# Designing an antibody against a DUF4926 domain-containing protein

The target, from Limnohabitans sp. T6-5, whose residues carry no prefix: MLTVLESPPIPVGKIKSIGPFGPQYEVGHAVRQLSDGDWLVEVTMVDTGEKAEYRLTHLADDREAH

The starting Fv, with heavy (H:) and light (L:) chains each numbered sequentially: VH: QVQLQESGPGLVKPSETLSLTCTVSGGSISKLLFTWIRQPPGKGLEWIGYIDDSGITSYNPSLKSRVTISVDTSKSQFSLKLSSVTAADTAVYYCATTIPSSNRKHKRLSVWGHGTTVTVSS VL: DIQMTQSPSSVSASVGDRVTITCRASQGIDYPLAWYQQKPGKAPKLLIYAAGLLMSGVPSRFSGSGSGTDFTLTISSLQPEDFATYYCQQYYSTHQTFGQGTKVEIK

The predicted pose of the binder on its target:
Amino acid sequence: MLTVLESPPIPVGKIKSIGPFGPQYEVGHAVRQLSDGDWLVEVTMVDTGEKAEYRLTHLADDREAH
Amino acid sequence: QVQLQESGPGLVKPSETLSLTCTVSGGSISKLLFTWIRQPPGKGLEWIGYIDDSGITSYNPSLKSRVTISVDTSKSQFSLKLSSVTAADTAVYYCATTIPSSNRKHKRLSVWGHGTTVTVSS
Amino acid sequence: DIQMTQSPSSVSASVGDRVTITCRASQGIDYPLAWYQQKPGKAPKLLIYAAGLLMSGVPSRFSGSGSGTDFTLTISSLQPEDFATYYCQQYYSTHQTFGQGTKVEIK
Repeated sequence: MLTVLESPPIPVGKIKSIGPFGPQYEVGHAVRQLSDGDWLVEVTMVDTGEKAEYRLTHLADDREAH
Repeated sequence: QVQLQESGPGLVKPSETLSLTCTVSGGSISKLLFTWIRQPPGKGLEWIGYIDDSGITSYNPSLKSRVTISVDTSKSQFSLKLSSVTAADTAVYYCATTIPSSNRKHKRLSVWGHGTTVTVSS
Repeated sequence: DIQMTQSPSSVSASVGDRVTITCRASQGIDYPLAWYQQKPGKAPKLLIYAAGLLMSGVPSRFSGSGSGTDFTLTISSLQPEDFATYYCQQYYSTHQTFGQGTKVEIK
């Protein structure tokens, strides 16, 4: 099993949306690498300030919001 | 974050009205959705309905004719009344709420009470 | 009204197994999809919302994916504390609905 010691580039500070009308979140820093090679990234929900963790591969597919 | 506790009679006779109260503590009730959910013995979760802090409701269509949910902001309480009960209404009843938000798309149930068992029996 | 169909109804698994639970909506719901864990005698606990956002404090072995009509909850390496019943819930419409549940039990 390969272990990656450094996270891939993370668009920290970008605002993204889960779907066209879904919640918006601000991208934070990498939290940890997952066993399948993906990463968890901390995100902060724009309208509530609530923190959550989100897969980098899902985050990468989300559209940037304004 | 708020805390929730259900209260009410554990035994209700058929054809009568089931009446439960959920008491909210530990924070503001502003911008919360107050939700009732039930779970019959050995069965899954059934959404009953919600009320917001302005008194606007939404109910499960299968229960709508028998359900009233209300809120008393001065007591930090919301309530469930279910009329004309039968044995099929025997369940654990939960109250639950969302996080505070003006955006009603945040209807996931972040905080739950402990549940109260209601038995409908002669 | 939006119906949520979970599969399987139950799964028998061993510690360390990968478990996948699916949830299908009767019509497209975009992303307002939550997953809950419930242990006997306890209230449900919210694990995941918006299909893939992991609640703070939930172990990273839990993940959610999907959009539209087809959603999954995956437990990458099952632990003893994960034997429970799991429910999906759509909160897209004002009439919220739960799936019927999936019981994960020890083999």

All structures and outcomes here come from computer prediction, and none has been measured.

## The light-chain loops and their heavy-chain neighbours

What does L:Tyr31→Ser/L:Gly52→Ala do to the starting template?

Result: The design ranks worse. In CDR-L1, the tyrosine lay against Ile18 and Gly19, whereas serine only grazes Ile18. The alanine in CDR-L2 gains packing on Tyr54, perhaps too little to compensate.

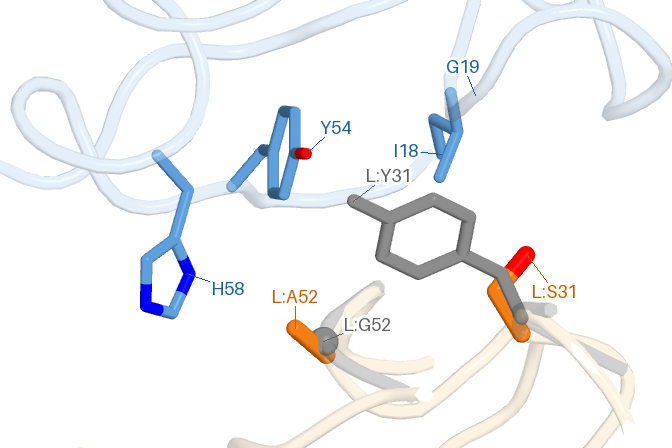
L:Tyr31→Ser/L:Gly52→Ala near Ile18, Gly19 and Tyr54, with old side chains gray, new ones orange and target residues blue. Here and below, any dashes link polar atoms that lie close in one sampled model; the text goes by what most predictions agree on, which may be fewer bonds.

How does L:Ala50→Val/L:Ser56→Asp fare in CDR-L2?

Result: It comes out far behind in the prediction, with no reliable pose. The old residues only brushed Ile18 and Lys51, respectively, so lost contacts explain little.

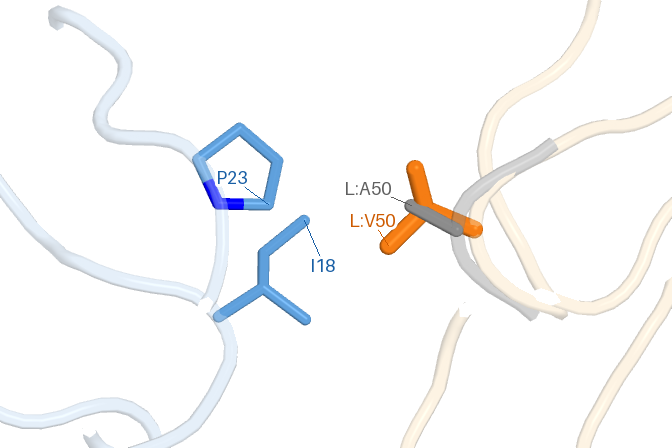
L:Ala50→Val beside Ile18 and Pro23.

What follows from H:Ser101→Tyr/L:Leu53→Phe?

Result: Predicted binding is much worse, and the pose is uncertain. The CDR-H3 serine hardly reached Asp47 and Thr48, but L:Leu53 nestled against Ile18, Met45 and Tyr54. A rigid ring may fit that hydrophobic patch poorly.

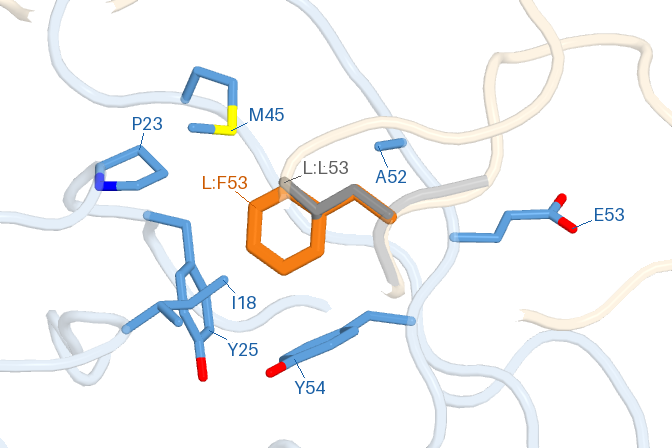
L:Leu53→Phe among Ile18, Met45 and Tyr54.

What is the effect of H:Ile99→Val/L:Asp30→Lys?

Result: The design ranks far worse and cannot be placed confidently. Valine shortens a CDR-H3 side chain that rested on Thr48 and Glu50, while lysine reverses a charge near Gly19 and Pro20. Either could be responsible.

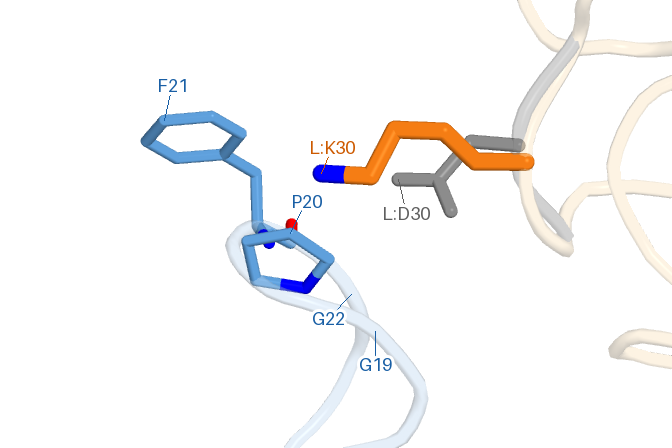
L:Asp30→Lys, overlaid on the template's pose, near Gly19 and Pro20.

## CDR-H3 and the acidic residues

What happens with H:His106→Tyr/H:Arg108→His/L:Tyr49→Leu?

Result: This is predicted to impair binding, and no dependable pose emerges. H:His106 hydrogen-bonded to Asp47, while Glu50 had a salt bridge from H:Arg108 and a hydrogen bond from the framework residue L:Tyr49. Changing all three may leave these carboxylates short of partners.

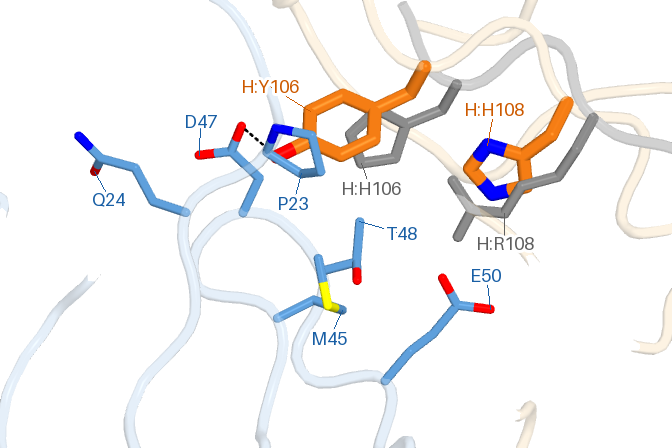
H:His106→Tyr/H:Arg108→His near Asp47, Thr48 and Glu50.

How does H:Ser102→Lys/H:Asn103→Thr compare?

Result: It ranks better and becomes the template. Threonine keeps the asparagine's hydrogen bond to Asp47, and position 102 makes no lasting contact before or after. The contacts leave the gain unexplained, although added positive charge might suit this acidic region.

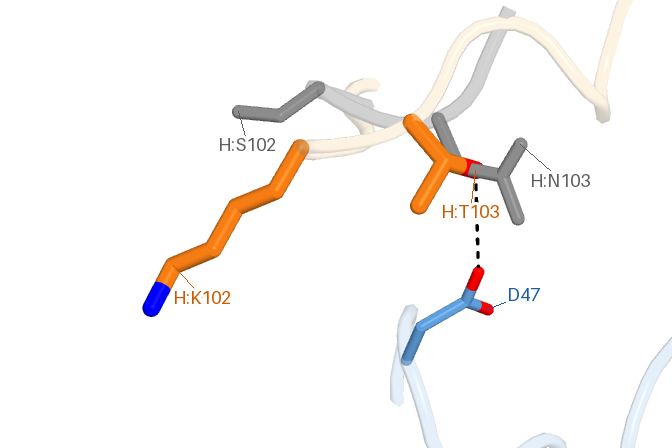
H:Ser102→Lys/H:Asn103→Thr beside Asp47.

What does H:Pro100→Val/L:Tyr31→Phe bring?

Result: The design comes out behind in the prediction. Phenylalanine still covers Ile18 and Gly19, but valine loses proline's faint touch on Thr48. Although H:Ser101 gains packing on Asp47, H:His106 stops packing on Thr48 and L:Tyr49 loses its hydrogen bond to Glu50. Removing proline's constraint may have shifted the loop.

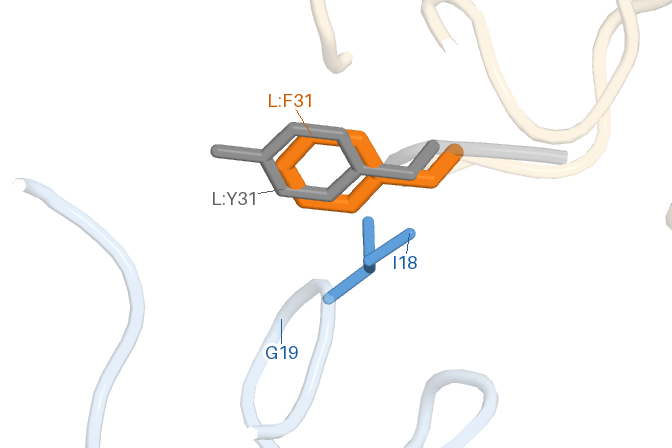
L:Tyr31→Phe beside Ile18 and Gly19.

## CDR-L2 and the target's strands

What comes of L:Gly52→Thr/L:Leu53→Ile?

Result: Binding is predicted to be far worse, with no settled pose. Glycine sat lightly beside Glu53 and Tyr54, next to leucine's hydrophobic contacts. Both new residues branch close to the backbone and may crowd this spot.

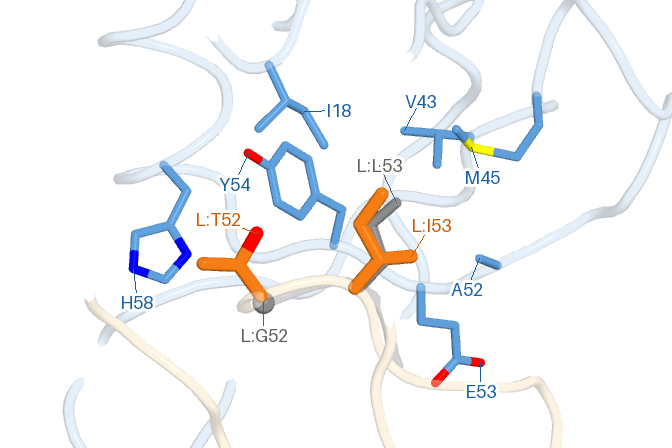
L:Gly52→Thr/L:Leu53→Ile near Ile18, Met45, Glu53 and Tyr54.

Where does H:Arg108→Leu/L:Leu53→Pro/L:Leu54→Phe land?

Result: It ranks far worse, and its placement is unreliable. The charge that paired with Glu50 is gone, as is the leucine on the hydrophobic patch. Proline could also distort the neighbouring backbone, where L:Leu54 hydrogen-bonded to the backbone of Glu53.

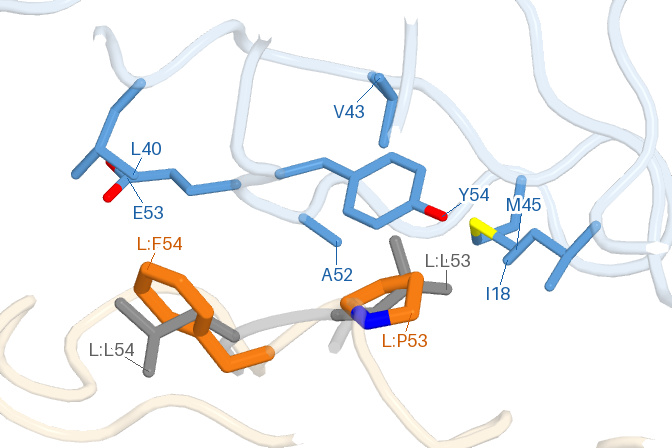
L:Leu53→Pro/L:Leu54→Phe near Ile18, Met45, Glu53 and Tyr54.

And L:Tyr49→Gly/L:Leu53→Ile/L:Leu54→Asn?

Result: The prediction puts it far behind, without a trustworthy pose. Glycine cannot supply tyrosine's hydrogen bond to Glu50 or its packing on Glu50 and Ala52. The leucines that met the hydrophobic patch and Glu53 change too, so the cost cannot be apportioned.

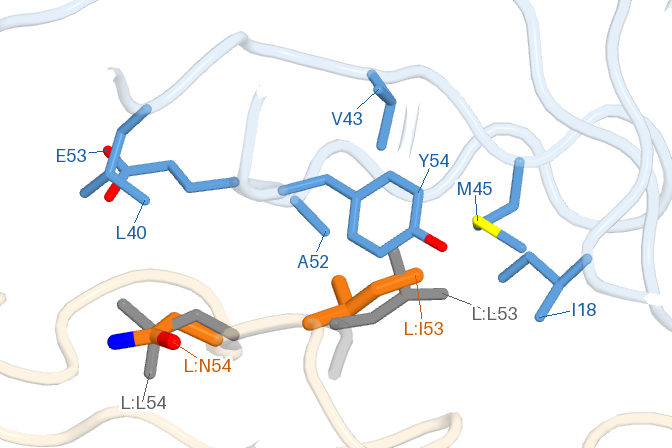
L:Leu53→Ile/L:Leu54→Asn near Met45, Glu53 and Tyr54.

## Around Phe21, Asp47 and Thr48

What does H:His106→Asn/L:Tyr31→Ser change?

Result: It is predicted to improve binding and becomes the template. Asparagine keeps histidine's packing on Thr48 but gives up Asp47, which H:Lys102 now meets through packing and a hydrogen bond between backbones. Serine trades tyrosine's packing for a hydrogen bond to the Ile18 backbone, and L:Asp30 gains one to the Phe21 backbone. The same serine appeared in a design that ranked worse, so its value may depend on context.

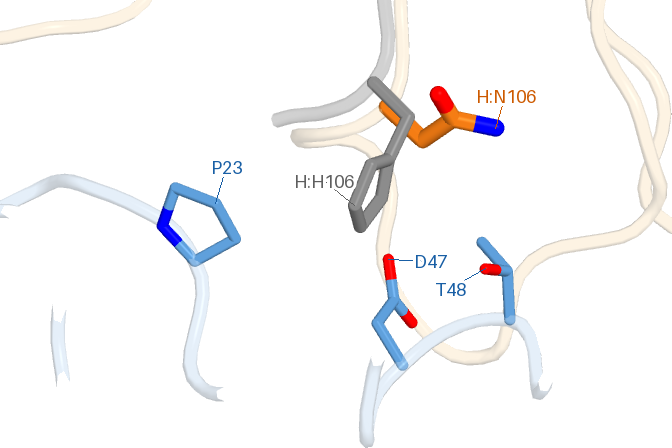
H:His106→Asn beside Asp47 and Thr48.

How does H:Ile99→Tyr/H:Pro100→Asn/H:Arg108→Glu rank?

Result: It ranks about level, so the template stays. Tyrosine takes over the packing on Thr48 and Glu50. The Glu50 salt bridge disappears, as do the contacts of H:Lys102 with Asp47 and of positions 100 and 106 with Thr48. New packing on Phe21 by H:Lys105 and L:Pro32 may offset this. The salt bridge appears dispensable here.

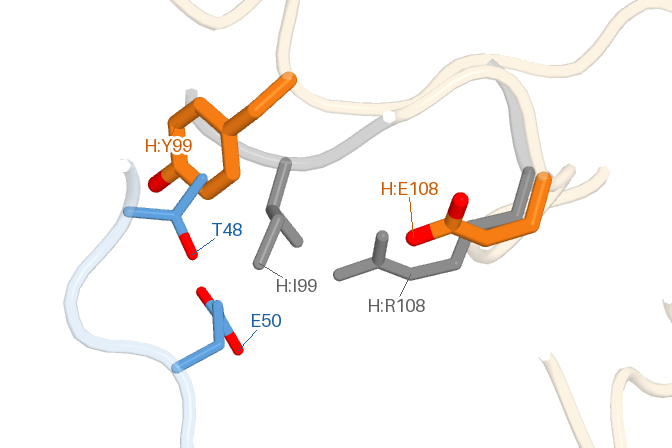
H:Ile99→Tyr/H:Arg108→Glu near Thr48 and Glu50.

## Around Met45, Pro23 and Tyr54

What about L:Tyr49→Ser/L:Leu53→His/L:Tyr92→Arg?

Result: The design is predicted to bind far worse, and its pose is unresolved. L:Tyr49 and L:Leu53 both lay against Met45, while L:Tyr92 in CDR-L3 rested on Phe21. More polar replacements probably suit these nonpolar surfaces badly.

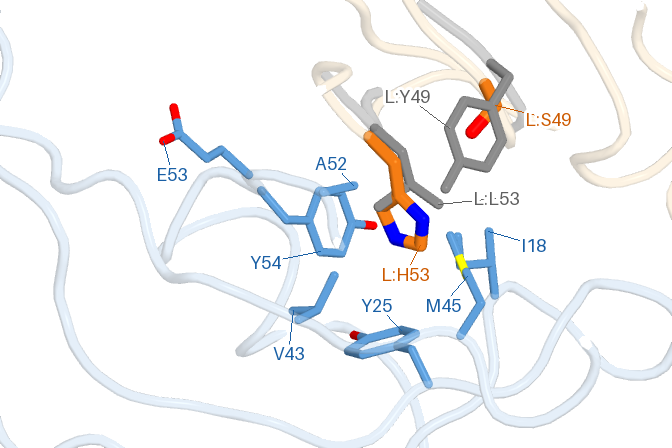
L:Tyr49→Ser/L:Leu53→His near Ile18, Met45, Ala52 and Tyr54.

What results from H:Ser101→Tyr/H:Asn106→Ser/L:Leu53→Ile?

Result: It ranks far worse. Tyrosine, like the old serine, merely skims Asp47 and Thr48, and position 106 swaps Thr48 packing for a hydrogen bond to Asp47. Isoleucine keeps Ile18 and Tyr54 but misses Met45, while L:Tyr49 loses Ala52. This suggests that leucine's shape matters as well as its hydrophobicity.

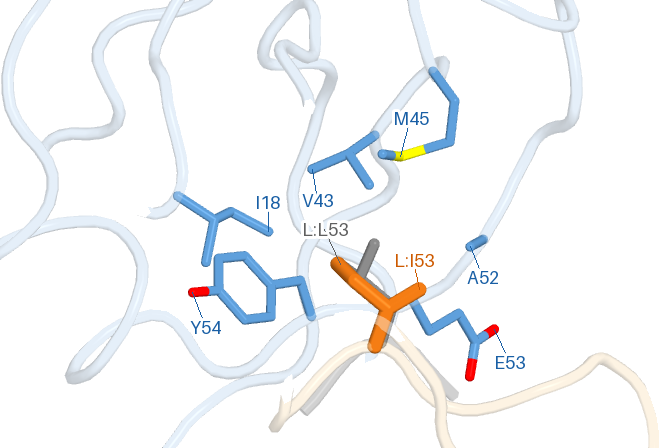
L:Leu53→Ile among Ile18, Met45 and Tyr54.

How does the template respond to H:Ser101→Leu/L:Ala50→Val?

Result: The design falls far behind in the prediction, with no convincing pose. Serine sat at the edge of Asp47 and Thr48, and in this template alanine packs on Pro23. Either site may lack room for a larger side chain.

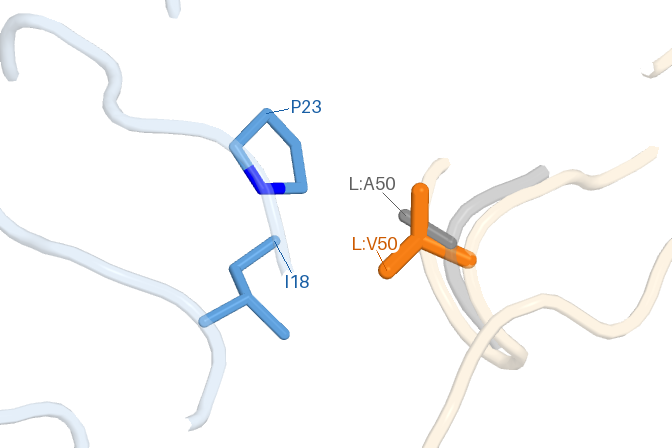
L:Ala50→Val beside Ile18 and Pro23.

What does L:Leu53→Gly/L:Leu54→Gly do?

Result: Predicted binding is greatly impaired, and the pose is in doubt. The side chains that met Ile18, Met45, Tyr54 and Glu53 are gone. Glycine can still make a backbone hydrogen bond, but two in a row probably loosen the loop.

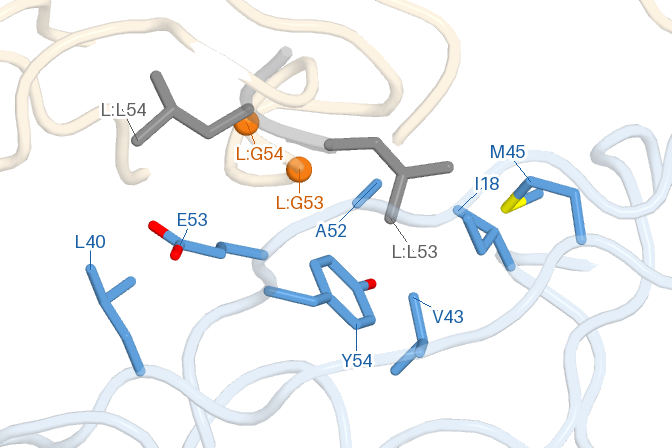
L:Leu53→Gly/L:Leu54→Gly near Ile18, Met45, Glu53 and Tyr54.

What is the effect of H:Leu32→Arg/L:Pro32→Asn/L:Gly52→Ala?

Result: It comes out ahead in the prediction and becomes the template. Neither position 32, in CDR-H1 or CDR-L1, holds a steady contact before or after. Alanine turns glycine's light touch into packing on Tyr54. Meanwhile H:Ile99 leaves Glu50, and two hydrogen bonds go: H:Lys102 to the Asp47 backbone and L:Asp30 to the Phe21 backbone. Alanine may help, but it also appeared in a design that ranked worse, and the contacts do not fully explain the gain.

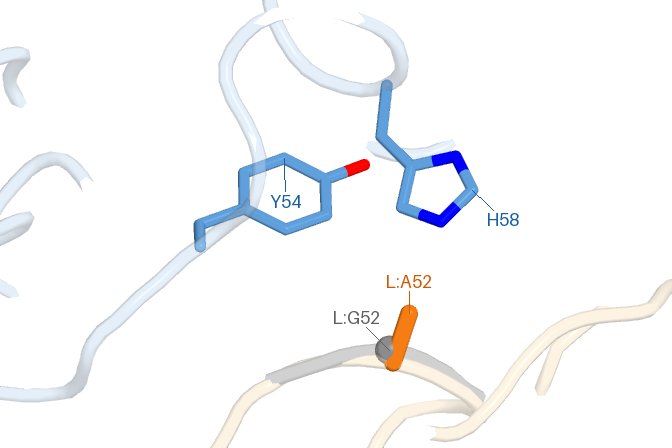
L:Gly52→Ala beside Tyr54 and His58.

## What this target wants

The best design ranks far better than the start and has a confidently predicted interface. It carries H:Leu32→Arg/H:Ser102→Lys/H:Asn103→Thr/H:His106→Asn and L:Tyr31→Ser/L:Pro32→Asn/L:Gly52→Ala.

Its sequence is: VH: QVQLQESGPGLVKPSETLSLTCTVSGGSISKRLFTWIRQPPGKGLEWIGYIDDSGITSYNPSLKSRVTISVDTSKSQFSLKLSSVTAADTAVYYCATTIPSKTRKNKRLSVWGHGTTVTVSS VL: DIQMTQSPSSVSASVGDRVTITCRASQGIDSNLAWYQQKPGKAPKLLIYAAALLMSGVPSRFSGSGSGTDFTLTISSLQPEDFATYYCQQYYSTHQTFGQGTKVEIK

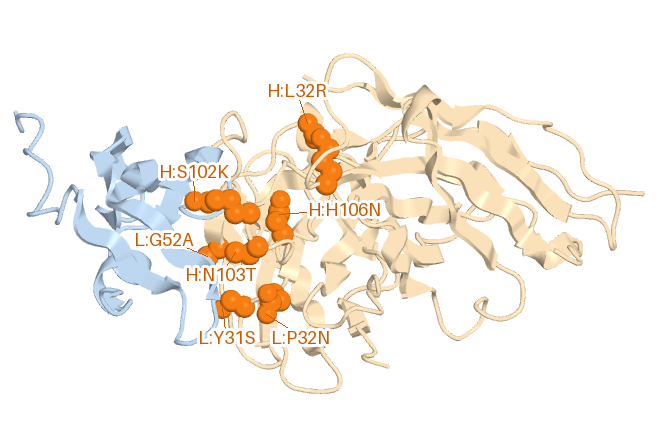
The whole final complex, with the target pale blue, the binder pale orange and changed side chains as orange spheres.

No replacement was tested alone, so each preference is an inference. Along the target's strands, the predictions favor L:Leu53 against Ile18, Met45 and Tyr54, with a small alanine at L:52 also meeting Tyr54. They favor keeping L:Leu54, which packs on Glu53 and pairs with its backbone, and L:Tyr49, which offers a ring to Ala52 and a hydroxyl to Glu50. Glu50 also receives packing from L:Met55 and a salt bridge from H:Arg108, though that bridge seems replaceable.

At the Asp47 loop, the predictions favor hydrogen-bond donors: small polar residues at H:101 and H:103, and the backbone of H:102 and H:103. Beside them, a sizeable side chain at H:99, isoleucine or perhaps tyrosine, covers Thr48.

The predictions argue against replacing L:Leu53, even with isoleucine, since every design that did so ranked far worse. They also discourage removing the L:Tyr49 ring, placing valine at L:50 or adding bulk at H:101.